Engineer: The target is a carboxymuconolactone decarboxylase family protein from Lacipirellulaceae.

Target sequence: MPTPEDRREEIRQFQEHYGYDTSYLEDLLDRSPAAFEVFAAARPMTVFRDRLPVEAYSAAAIGVMRETDCGACLQLNLKIAIEAGVDRQLLDRLLVAPDEAPPILQDVLGYARAVHRGETPDAEAAARIEAEYGPEAFAELALSTAGMSIYPNLKRALLKEAACQAGPIDY

Starting nanobody, numbered sequentially rather than by an antibody scheme: EVKLVESGGGLVQPGGSLRLSCAASGSSISRYVIGWYRQTPGKQRDLVADIKPNGSLKYGDSVKGRFTISRDNTKNTVYLQMNSLKPEDTAVYYCYGLQPFLLFYWGQGTQVTVSS

Structure prediction before any mutation:
Amino acid sequence: MPTPEDRREEIRQFQEHYGYDTSYLEDLLDRSPAAFEVFAAARPMTVFRDRLPVEAYSAAAIGVMRETDCGACLQLNLKIAIEAGVDRQLLDRLLVAPDEAPPILQDVLGYARAVHRGETPDAEAAARIEAEYGPEAFAELALSTAGMSIYPNLKRALLKEAACQAGPIDY
Amino acid sequence: EVKLVESGGGLVQPGGSLRLSCAASGSSISRYVIGWYRQTPGKQRDLVADIKPNGSLKYGDSVKGRFTISRDNTKNTVYLQMNSLKPEDTAVYYCYGLQPFLLFYWGQGTQVTVSS
Repeated sequence: MPTPEDRREEIRQFQEHYGYDTSYLEDLLDRSPAAFEVFAAARPMTVFRDRLPVEAYSAAAIGVMRETDCGACLQLNLKIAIEAGVDRQLLDRLLVAPDEAPPILQDVLGYARAVHRGETPDAEAAARIEAEYGPEAFAELALSTAGMSIYPNLKRALLKEAACQAGPIDY
Repeated sequence: EVKLVESGGGLVQPGGSLRLSCAASGSSISRYVIGWYRQTPGKQRDLVADIKPNGSLKYGDSVKGRFTISRDNTKNTVYLQMNSLKPEDTAVYYCYGLQPFLLFYWGQGTQVTVSS
């Protein structure tokens, strides 16, 4: 099991890699290394993507993070998408002109927004998504969409919402 | 989850060369930020080099121009070619993988010693 010092080093390396404010993670670790390990064990659900295309994963992340007051979370997910090879023009459309994005990614964006809001997603949109990507990818989308809220919610729960601020989005 | 095993470390004279390998198993490295950190006793690990899934590269300032990172996705292996080695390059070299949201994976390390 990693020591608290090992975890603090990893937090520093992550912050340096993405330019992301990690103060809420340090606060969680300082308060309870055991609680941090529970959070660490849950993180794979937020990134598991075997069949789901990275463009669909990224559309879901944008759909969730645009609904939060977490500009830092949105910026991080955009940087991750670029790093994974998603075309920048696609990300720009999803952010500022979603009606110009491919229709299936509009469905994914709306699906993820509804899940985050605690609303039932449009059944016809969900059916189109599953028909397009298959049942395994749909399960991955459902799981990761549910998990993406962990980060802004944890910041809020720890009273660290200042870590959500990120000025103009730069990716 | 990915497992990482380093090889290729050893003793070399100043100005010499070494090539480190990191064999990965359990997952394809094409989806990871994959690369190398190094550590001297009593210091934090320093980034040496990495490759992003999109193919972009990053090098630590002290190794630019001397070290070259590469990967072979068909062999699931990442390499570090180290040229023009200096005594200050002496360290334990760790292969690492990163998935977003703090999912770090580390090899056990391989010693590189540069001395006359």

Analyst: Every structure and every effect on binding here is a computational prediction, not a measurement.

Engineer: The first trial makes Asp50→Asn and Pro53→Glu in the binder's CDR2. What happens?

Analyst: Predicted affinity is higher, and this becomes the baseline. Pro53 rests against the target's Glu83, whereas Glu53 forms a salt bridge with target Arg49 and leans on Ala84. Binder position 50 only grazes target His17 either way, and binder Val33 loses contact with Glu83. The new charge pair is a plausible benefit, but neither mutation is tested alone.

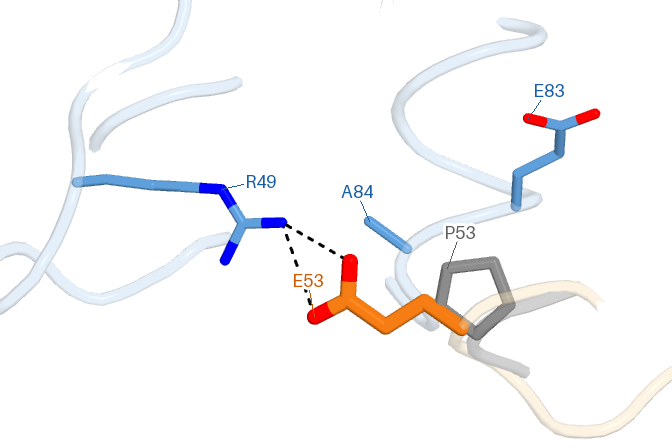
Pro53→Glu near target Arg49, Glu83 and Ala84, with the old side chain gray, the new one orange and target residues blue. Each close-up shows one of several predicted models, with close polar atoms joined by dashes; the discussion ignores those that don't recur across predictions.

Engineer: What about Leu57→Ile in CDR2 with Leu103→Val in CDR3?

Analyst: Predicted affinity is essentially unchanged, so the baseline stays. Position 57 has no consistent contact with the target in either form. The shorter Val103 keeps leucine's contacts with target Arg43 and Val47 and gives up Pro44, a loss that seems tolerable here.

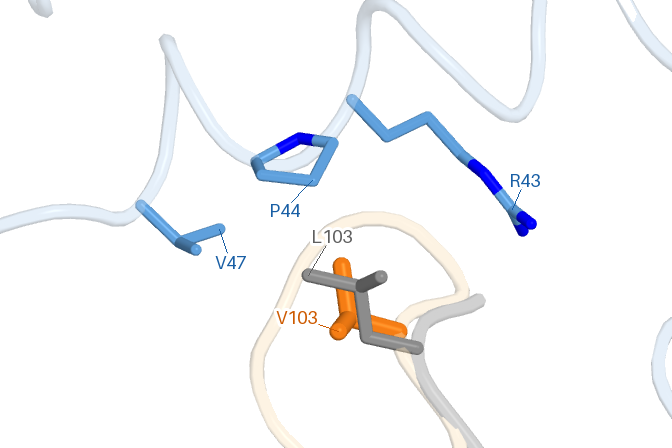
Leu103→Val beside target Arg43, Pro44 and Val47.

Engineer: And Glu53→Arg together with Phe101→Ile in CDR3?

Analyst: That pair underperforms badly in silico and is dropped. Arg53 replaces the salt bridge to target Arg49 with a nearby like charge. Ile101 keeps target Leu76 and Tyr151 and gains Phe14, but loses Val47, Ile80 and a backbone hydrogen bond to Arg43. Charge repulsion may contribute to the decline, which comes despite a new salt bridge between binder Arg31 and target Asp50.

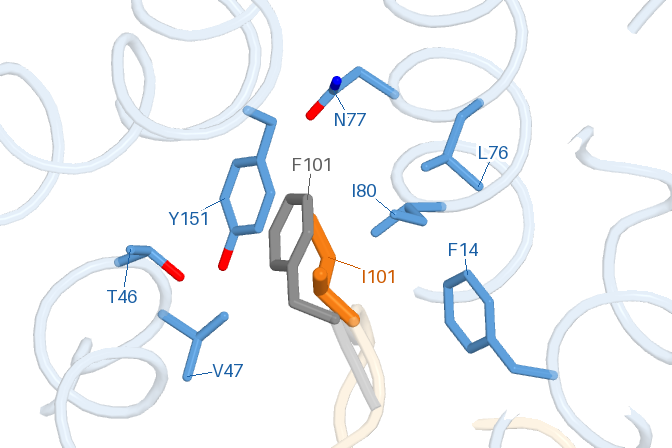
Phe101→Ile among target Phe14, Val47, Leu76, Ile80 and Tyr151.

Engineer: Suppose Phe101→Ile comes with Asn50→Asp and Pro100→Gly.

Analyst: This combination outperforms the baseline in silico and replaces it. Ile101 again settles against target Phe14, Leu76 and Tyr151, a hydrophobic patch suited to a branched nonpolar side chain. Pro100 lies against target Val47 and Ile80, which Gly100 only skims, and position 50 stays marginal. Binder Glu53 gains a backbone hydrogen bond with target Glu83, while binder Val33 and Leu103 lose His17 and Val47 respectively. Glycine may let the loop adjust around isoleucine. The result also points toward Arg53 as the previous trial's problem.

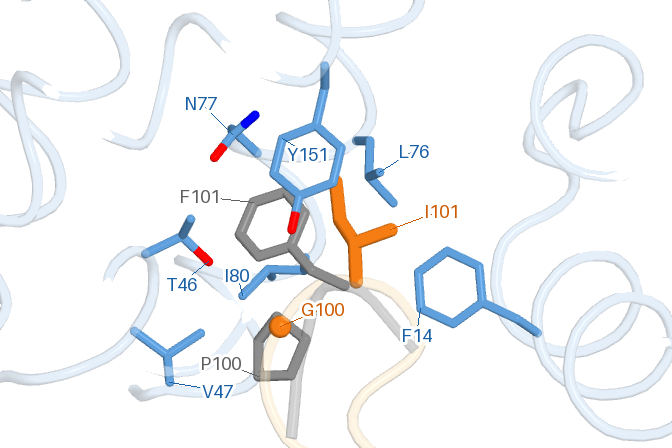
Phe101→Ile and Pro100→Gly with target Phe14, Val47, Leu76, Ile80 and Tyr151.

Engineer: How do Asp50→Asn and the CDR3 mutation Phe104→Tyr fare?

Analyst: They are expected to help, and both enter the baseline. Tyr104 keeps the ring's contacts with target Glu10 and Phe14, loses Gln13, and adds a hydrogen bond to the Phe14 backbone. Asn50 still hardly reaches target His17, though binder Val33 regains that contact. Tyrosine's polar hydroxyl is an attractive explanation, but removing the charge at position 50 could also matter.

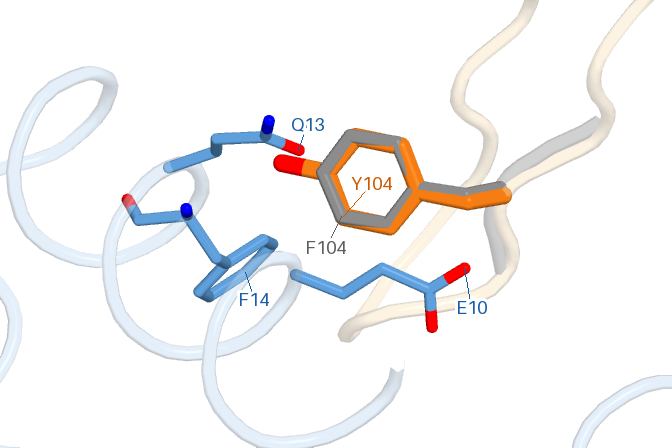
Phe104→Tyr beside target Glu10, Gln13 and Phe14.

Engineer: What comes of Asn54→Asp in CDR2 plus Ile101→Val?

Analyst: Predicted affinity is lower, so neither is kept. Asp54 retains its contacts with target Glu83 but loses the hydrogen bond to the Ile82 backbone, consistent with losing the amide donor. The smaller Val101 no longer reaches target Leu76, and binder Arg45 loses its backbone hydrogen bond to target Glu9. Either mutation could be responsible.

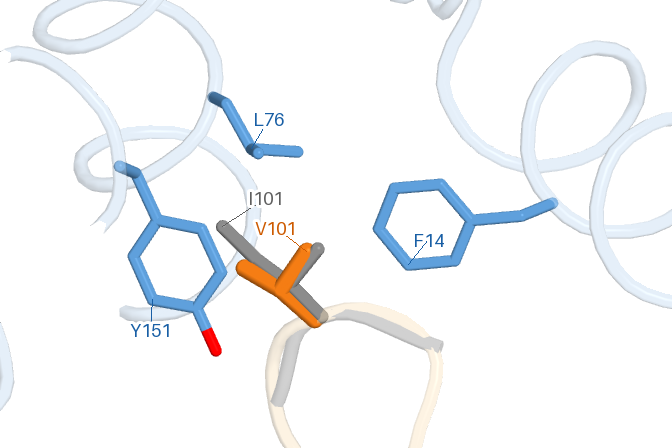
Ile101→Val with target Phe14, Leu76 and Tyr151.

Engineer: Take Arg31→Tyr in CDR1 and Leu98→Trp in CDR3.

Analyst: They are expected to hurt a great deal, and the baseline stands. Tyr31 removes a like charge near target Arg49, but also the hydrogen bond to that residue's backbone. Trp98 exchanges leucine's contact with target Phe14 for His17 and Tyr18, hydrogen bonding to the latter, while binder Val33 loses His17. The bulky ring may disturb its neighbours, and the added contacts evidently do not compensate.

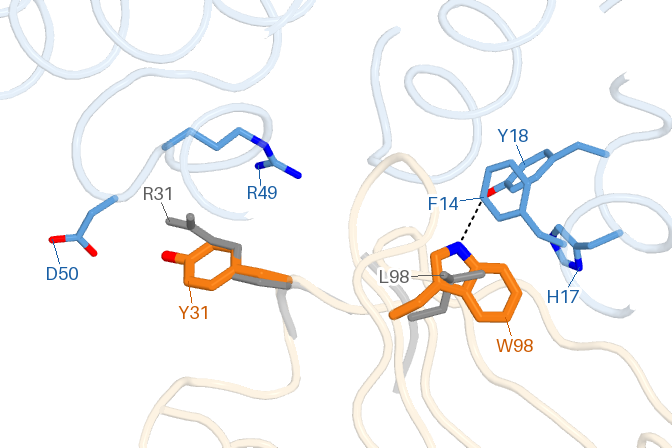
Leu98→Trp and Arg31→Tyr with target Phe14, His17, Tyr18, Arg49 and Asp50.

Engineer: What do Lys52→Asn in CDR2 and Leu102→Met in CDR3 do?

Analyst: The variant underperforms in silico and is set aside. Asn52 still lies against target Glu83. Met102 keeps leucine's contacts with target Glu10, Ile11, Phe14, Leu25 and Arg43, including the backbone hydrogen bond to Arg43. The contacts do not explain this result.

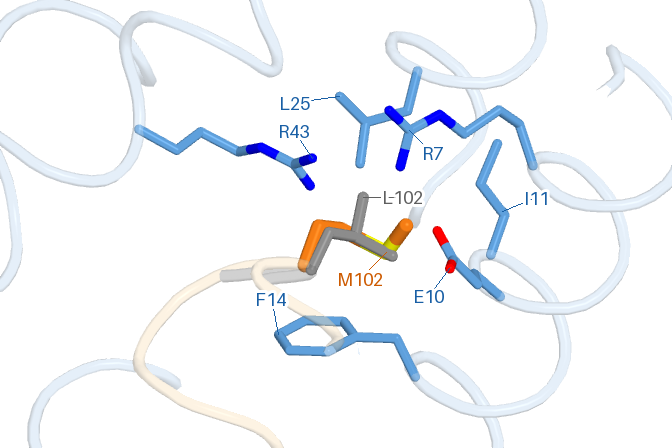
Leu102→Met among target Glu10, Ile11, Phe14, Leu25 and Arg43.

Engineer: The next trial combines Ile34→Thr, Glu53→Pro and Gln99→Leu, one in each CDR.

Analyst: It comes out about level in silico, leaving the baseline in place. Position 34 makes no lasting target contact, and position 99 meets target Val47 either way. Pro53 sits against target Glu83 and Ala84, without the Arg49 salt bridge or the backbone bond to Glu83. That salt bridge therefore looks dispensable here, unless the other mutations offset its loss.

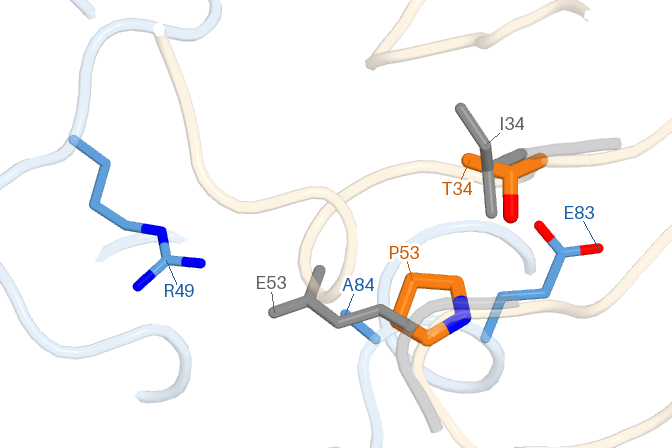
Glu53→Pro and Ile34→Thr, shown with target Arg49, Glu83 and Ala84.

Engineer: How about Leu98→Phe with Leu102→Gln?

Analyst: Predicted affinity falls, and both leucines stay. Phe98 keeps target Phe14 and adds His17 and Tyr18, while binder Val33 again loses His17. Gln102 gains hydrogen bonds to target Arg43 and the Arg7 backbone but loses Leu25. Placing a polar amide in this largely hydrophobic site may cost more than those bonds return, though the larger ring at 98 could share the blame.

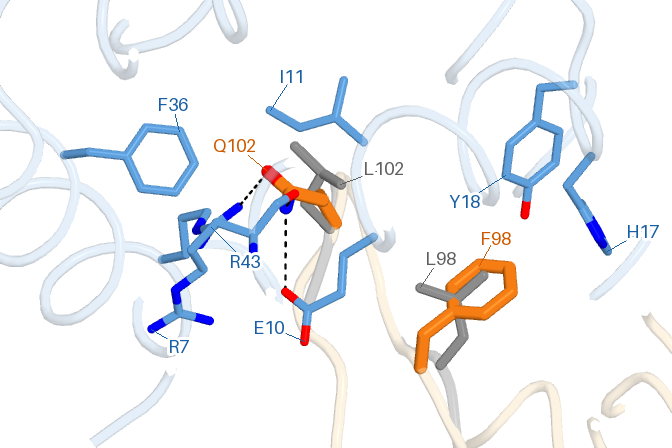
Leu102→Gln and Leu98→Phe with target Arg7, Glu10, Ile11, His17, Tyr18 and Arg43.

Engineer: And Glu53→Asp alongside Leu103→Val?

Analyst: Predicted affinity is much lower, so the baseline holds. Asp53 loses glutamate's contacts with target Arg49, Glu83 and Ala84, and Val103 loses target Pro44, leaving neither with a stable partner. Both side chains are shorter, but Val103 is tolerated in the second trial, so Asp53 or the combination may be unsettling the fit.

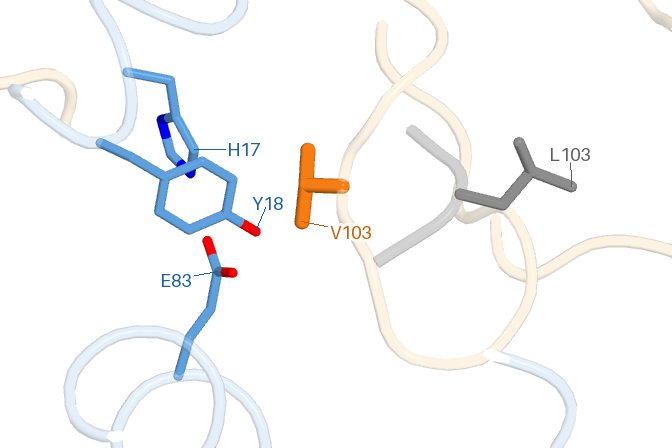
Leu103→Val with target His17, Tyr18 and Glu83, the old binder superimposed on the new pose.

Engineer: What happens with Val33→Ala in CDR1, Asn54→Phe and Ile101→Val?

Analyst: These are expected to hurt severely and are discarded. The variant cannot be placed reliably on the target, so its contacts are unknown. In the baseline, Val33 touches target His17, Asn54 bonds to the target backbone at Ile82 and Glu83, and Ile101 occupies the hydrophobic patch. Disturbing them all together may be too much.

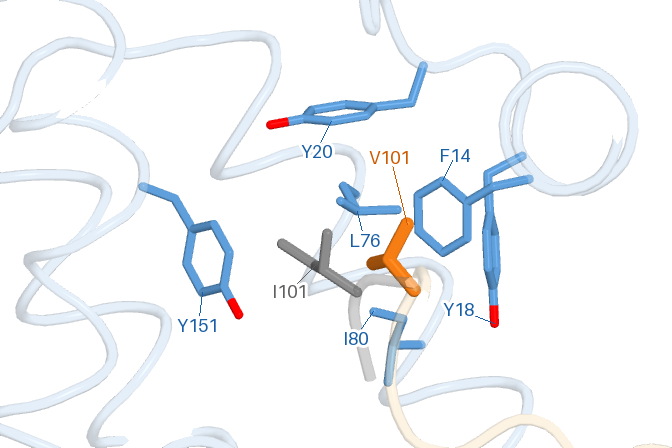
Ile101→Val near target Phe14, Leu76 and Tyr151, the variant superimposed on the earlier design's pose.

Engineer: Within CDR3, what about Ile101→Arg, Leu103→Asn and Tyr104→Phe?

Analyst: In silico, this set underperforms the baseline and is not adopted. Arg101 hydrogen bonds with target Thr46, Tyr57, Asn77 and Tyr151, but leaves Phe14 and Leu76. Asn103 touches target Arg43 instead of Pro44, and Phe104 regains Gln13 while losing the bond to the Phe14 backbone. The new polar contacts apparently do not repay what is lost.

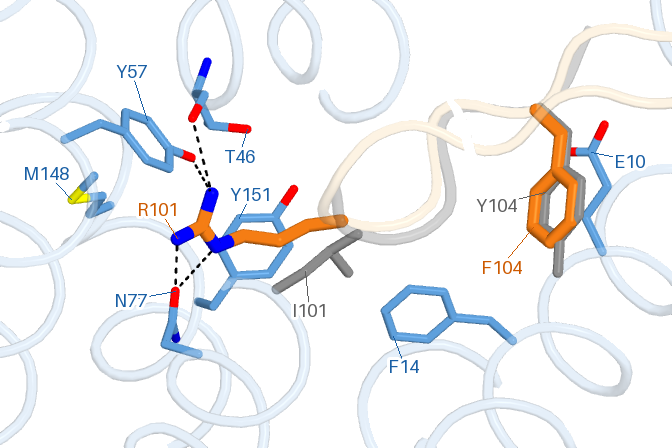
Ile101→Arg and Tyr104→Phe with target Glu10, Phe14, Thr46, Tyr57, Asn77 and Tyr151.

Engineer: How does Asn50→Gln with Leu103→Val compare?

Analyst: Its predicted affinity is lower, and the baseline is retained. Gln50 only brushes target His17, as asparagine does, while Val103 keeps target Pro44 and adds Arg43 and Val47. Binder Lys52 gains a salt bridge to target Glu83, and binder Ile101 a backbone bond to Tyr151. However, binder Arg45 and Glu53 lose their backbone bonds to Glu9 and Glu83. These mixed changes offer no clear cause.

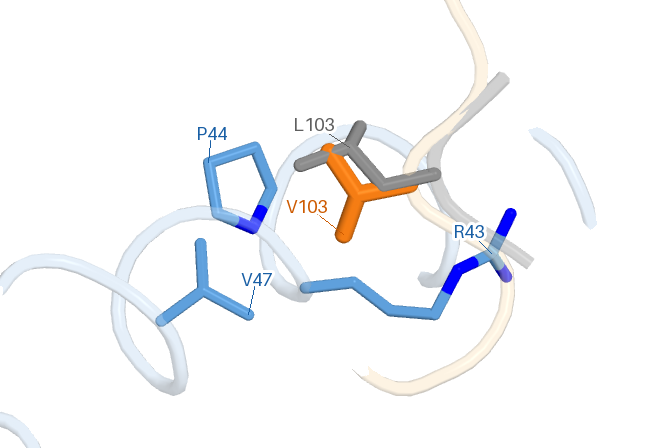
Leu103→Val near target Arg43, Pro44 and Val47.

Engineer: And Asn50→Lys paired with Ile101→Val?

Analyst: Predicted affinity drops sharply, so neither carries forward. Lys50 now reaches target His17 and hydrogen bonds to it, while Val101 again loses target Leu76. Target Glu83 gains the salt bridge with binder Lys52 and loses the backbone bond with binder Glu53. That exchange also accompanies Gln50, hinting that longer side chains here shift CDR2 unfavorably, though valine may contribute too.

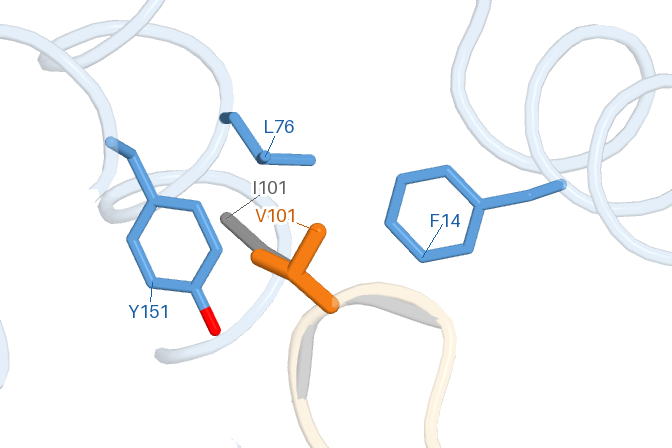
Ile101→Val beside target Phe14, Leu76 and Tyr151.

Engineer: What is the call on Asn54→Leu, Leu102→Lys and Leu103→Phe?

Analyst: The variant underperforms by a wide margin in silico and is dropped. No dependable binding arrangement emerges, so any explanation rests on the baseline. Leu54 cannot make asparagine's side-chain hydrogen bond, Lys102 would bring charge beside target Ile11, Phe14 and Leu25, and Phe103 would add bulk near target Pro44.

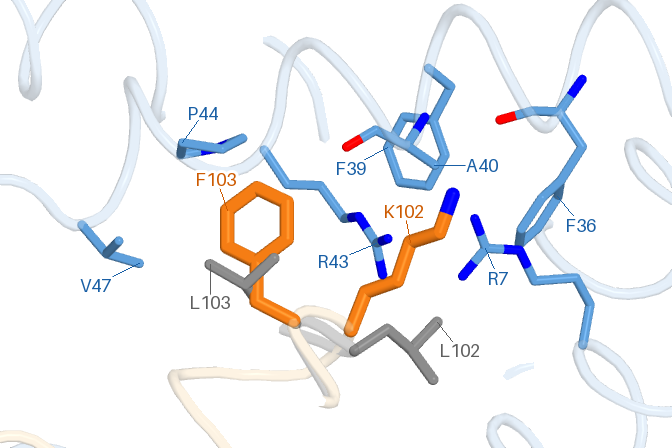
Leu102→Lys and Leu103→Phe near target Arg7, Phe36, Arg43 and Pro44, the variant superimposed on the earlier design's pose.

Engineer: What about Arg31→Tyr with Glu53→Arg?

Analyst: The pair is expected to hurt, and the baseline remains. Tyr31 loses the hydrogen bond to the target's Arg49 backbone and merely grazes target Asp50. Arg53 keeps its contacts with target Glu83 and Ala84, but again puts a positive charge near Arg49 in place of the salt bridge. Both changes plausibly contribute.

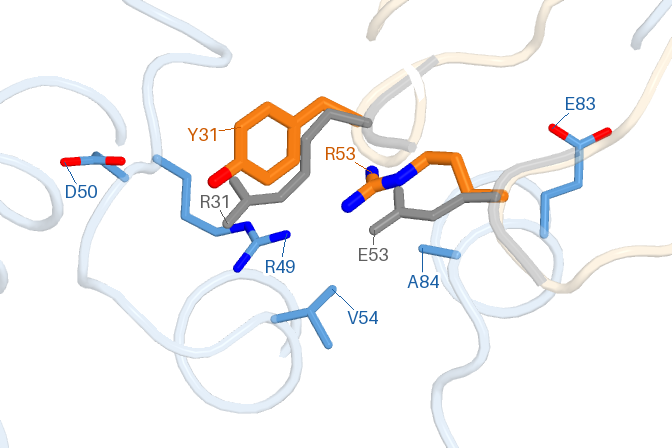
Glu53→Arg and Arg31→Tyr with target Arg49, Asp50, Glu83 and Ala84.

Engineer: Which design is best overall?

Analyst: The baseline from the fifth trial, carrying Asp50→Asn, Pro53→Glu, Pro100→Gly, Phe101→Ile and Phe104→Tyr. Its predicted affinity is far higher than the starting nanobody's, and its interface is modelled with confidence.

Final sequence: EVKLVESGGGLVQPGGSLRLSCAASGSSISRYVIGWYRQTPGKQRDLVANIKENGSLKYGDSVKGRFTISRDNTKNTVYLQMNSLKPEDTAVYYCYGLQGILLYYWGQGTQVTVSS

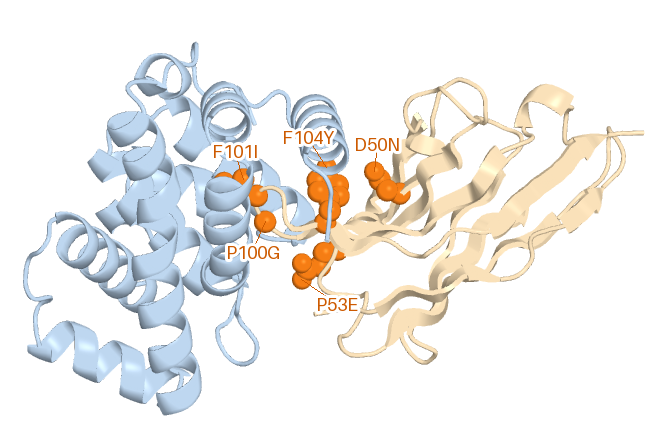
The whole final complex, with the target pale blue, the binder pale orange and side chains that differ from the start as orange spheres.

Engineer: So what does this target want from a binder?

Analyst: The predictions favor a largely hydrophobic CDR3 against the target's helices, although mutations always come in groups, so individual preferences are inferred. Ile101, preceded by glycine, spans target Phe14, Leu76 and Tyr151. Leu102 sits among target Ile11, Phe14, Leu25 and Arg43, Leu103 covers Pro44, and Leu98 and Tyr104 meet Phe14, with tyrosine adding a hydrogen bond.

Elsewhere on the binder, they favor polar residues: Arg31 and Asn54 bonding to the target backbone, a small neutral asparagine at 50, and glutamate at 53 facing target Arg49, though proline can be tolerated there. Framework residues Tyr37, Gln44, Arg45 and Trp106 contact the target helix from Glu9 to Gln13, but are never varied.

The predictions disfavor designs with arginine or aspartate at 53, longer side chains at 50, aromatic rings at 31 or 98, valine or arginine at 101, or the tested replacements of Asn54 and Leu102. Extra hydrogen bonds do not appear to repay giving up the CDR3 hydrophobic fit.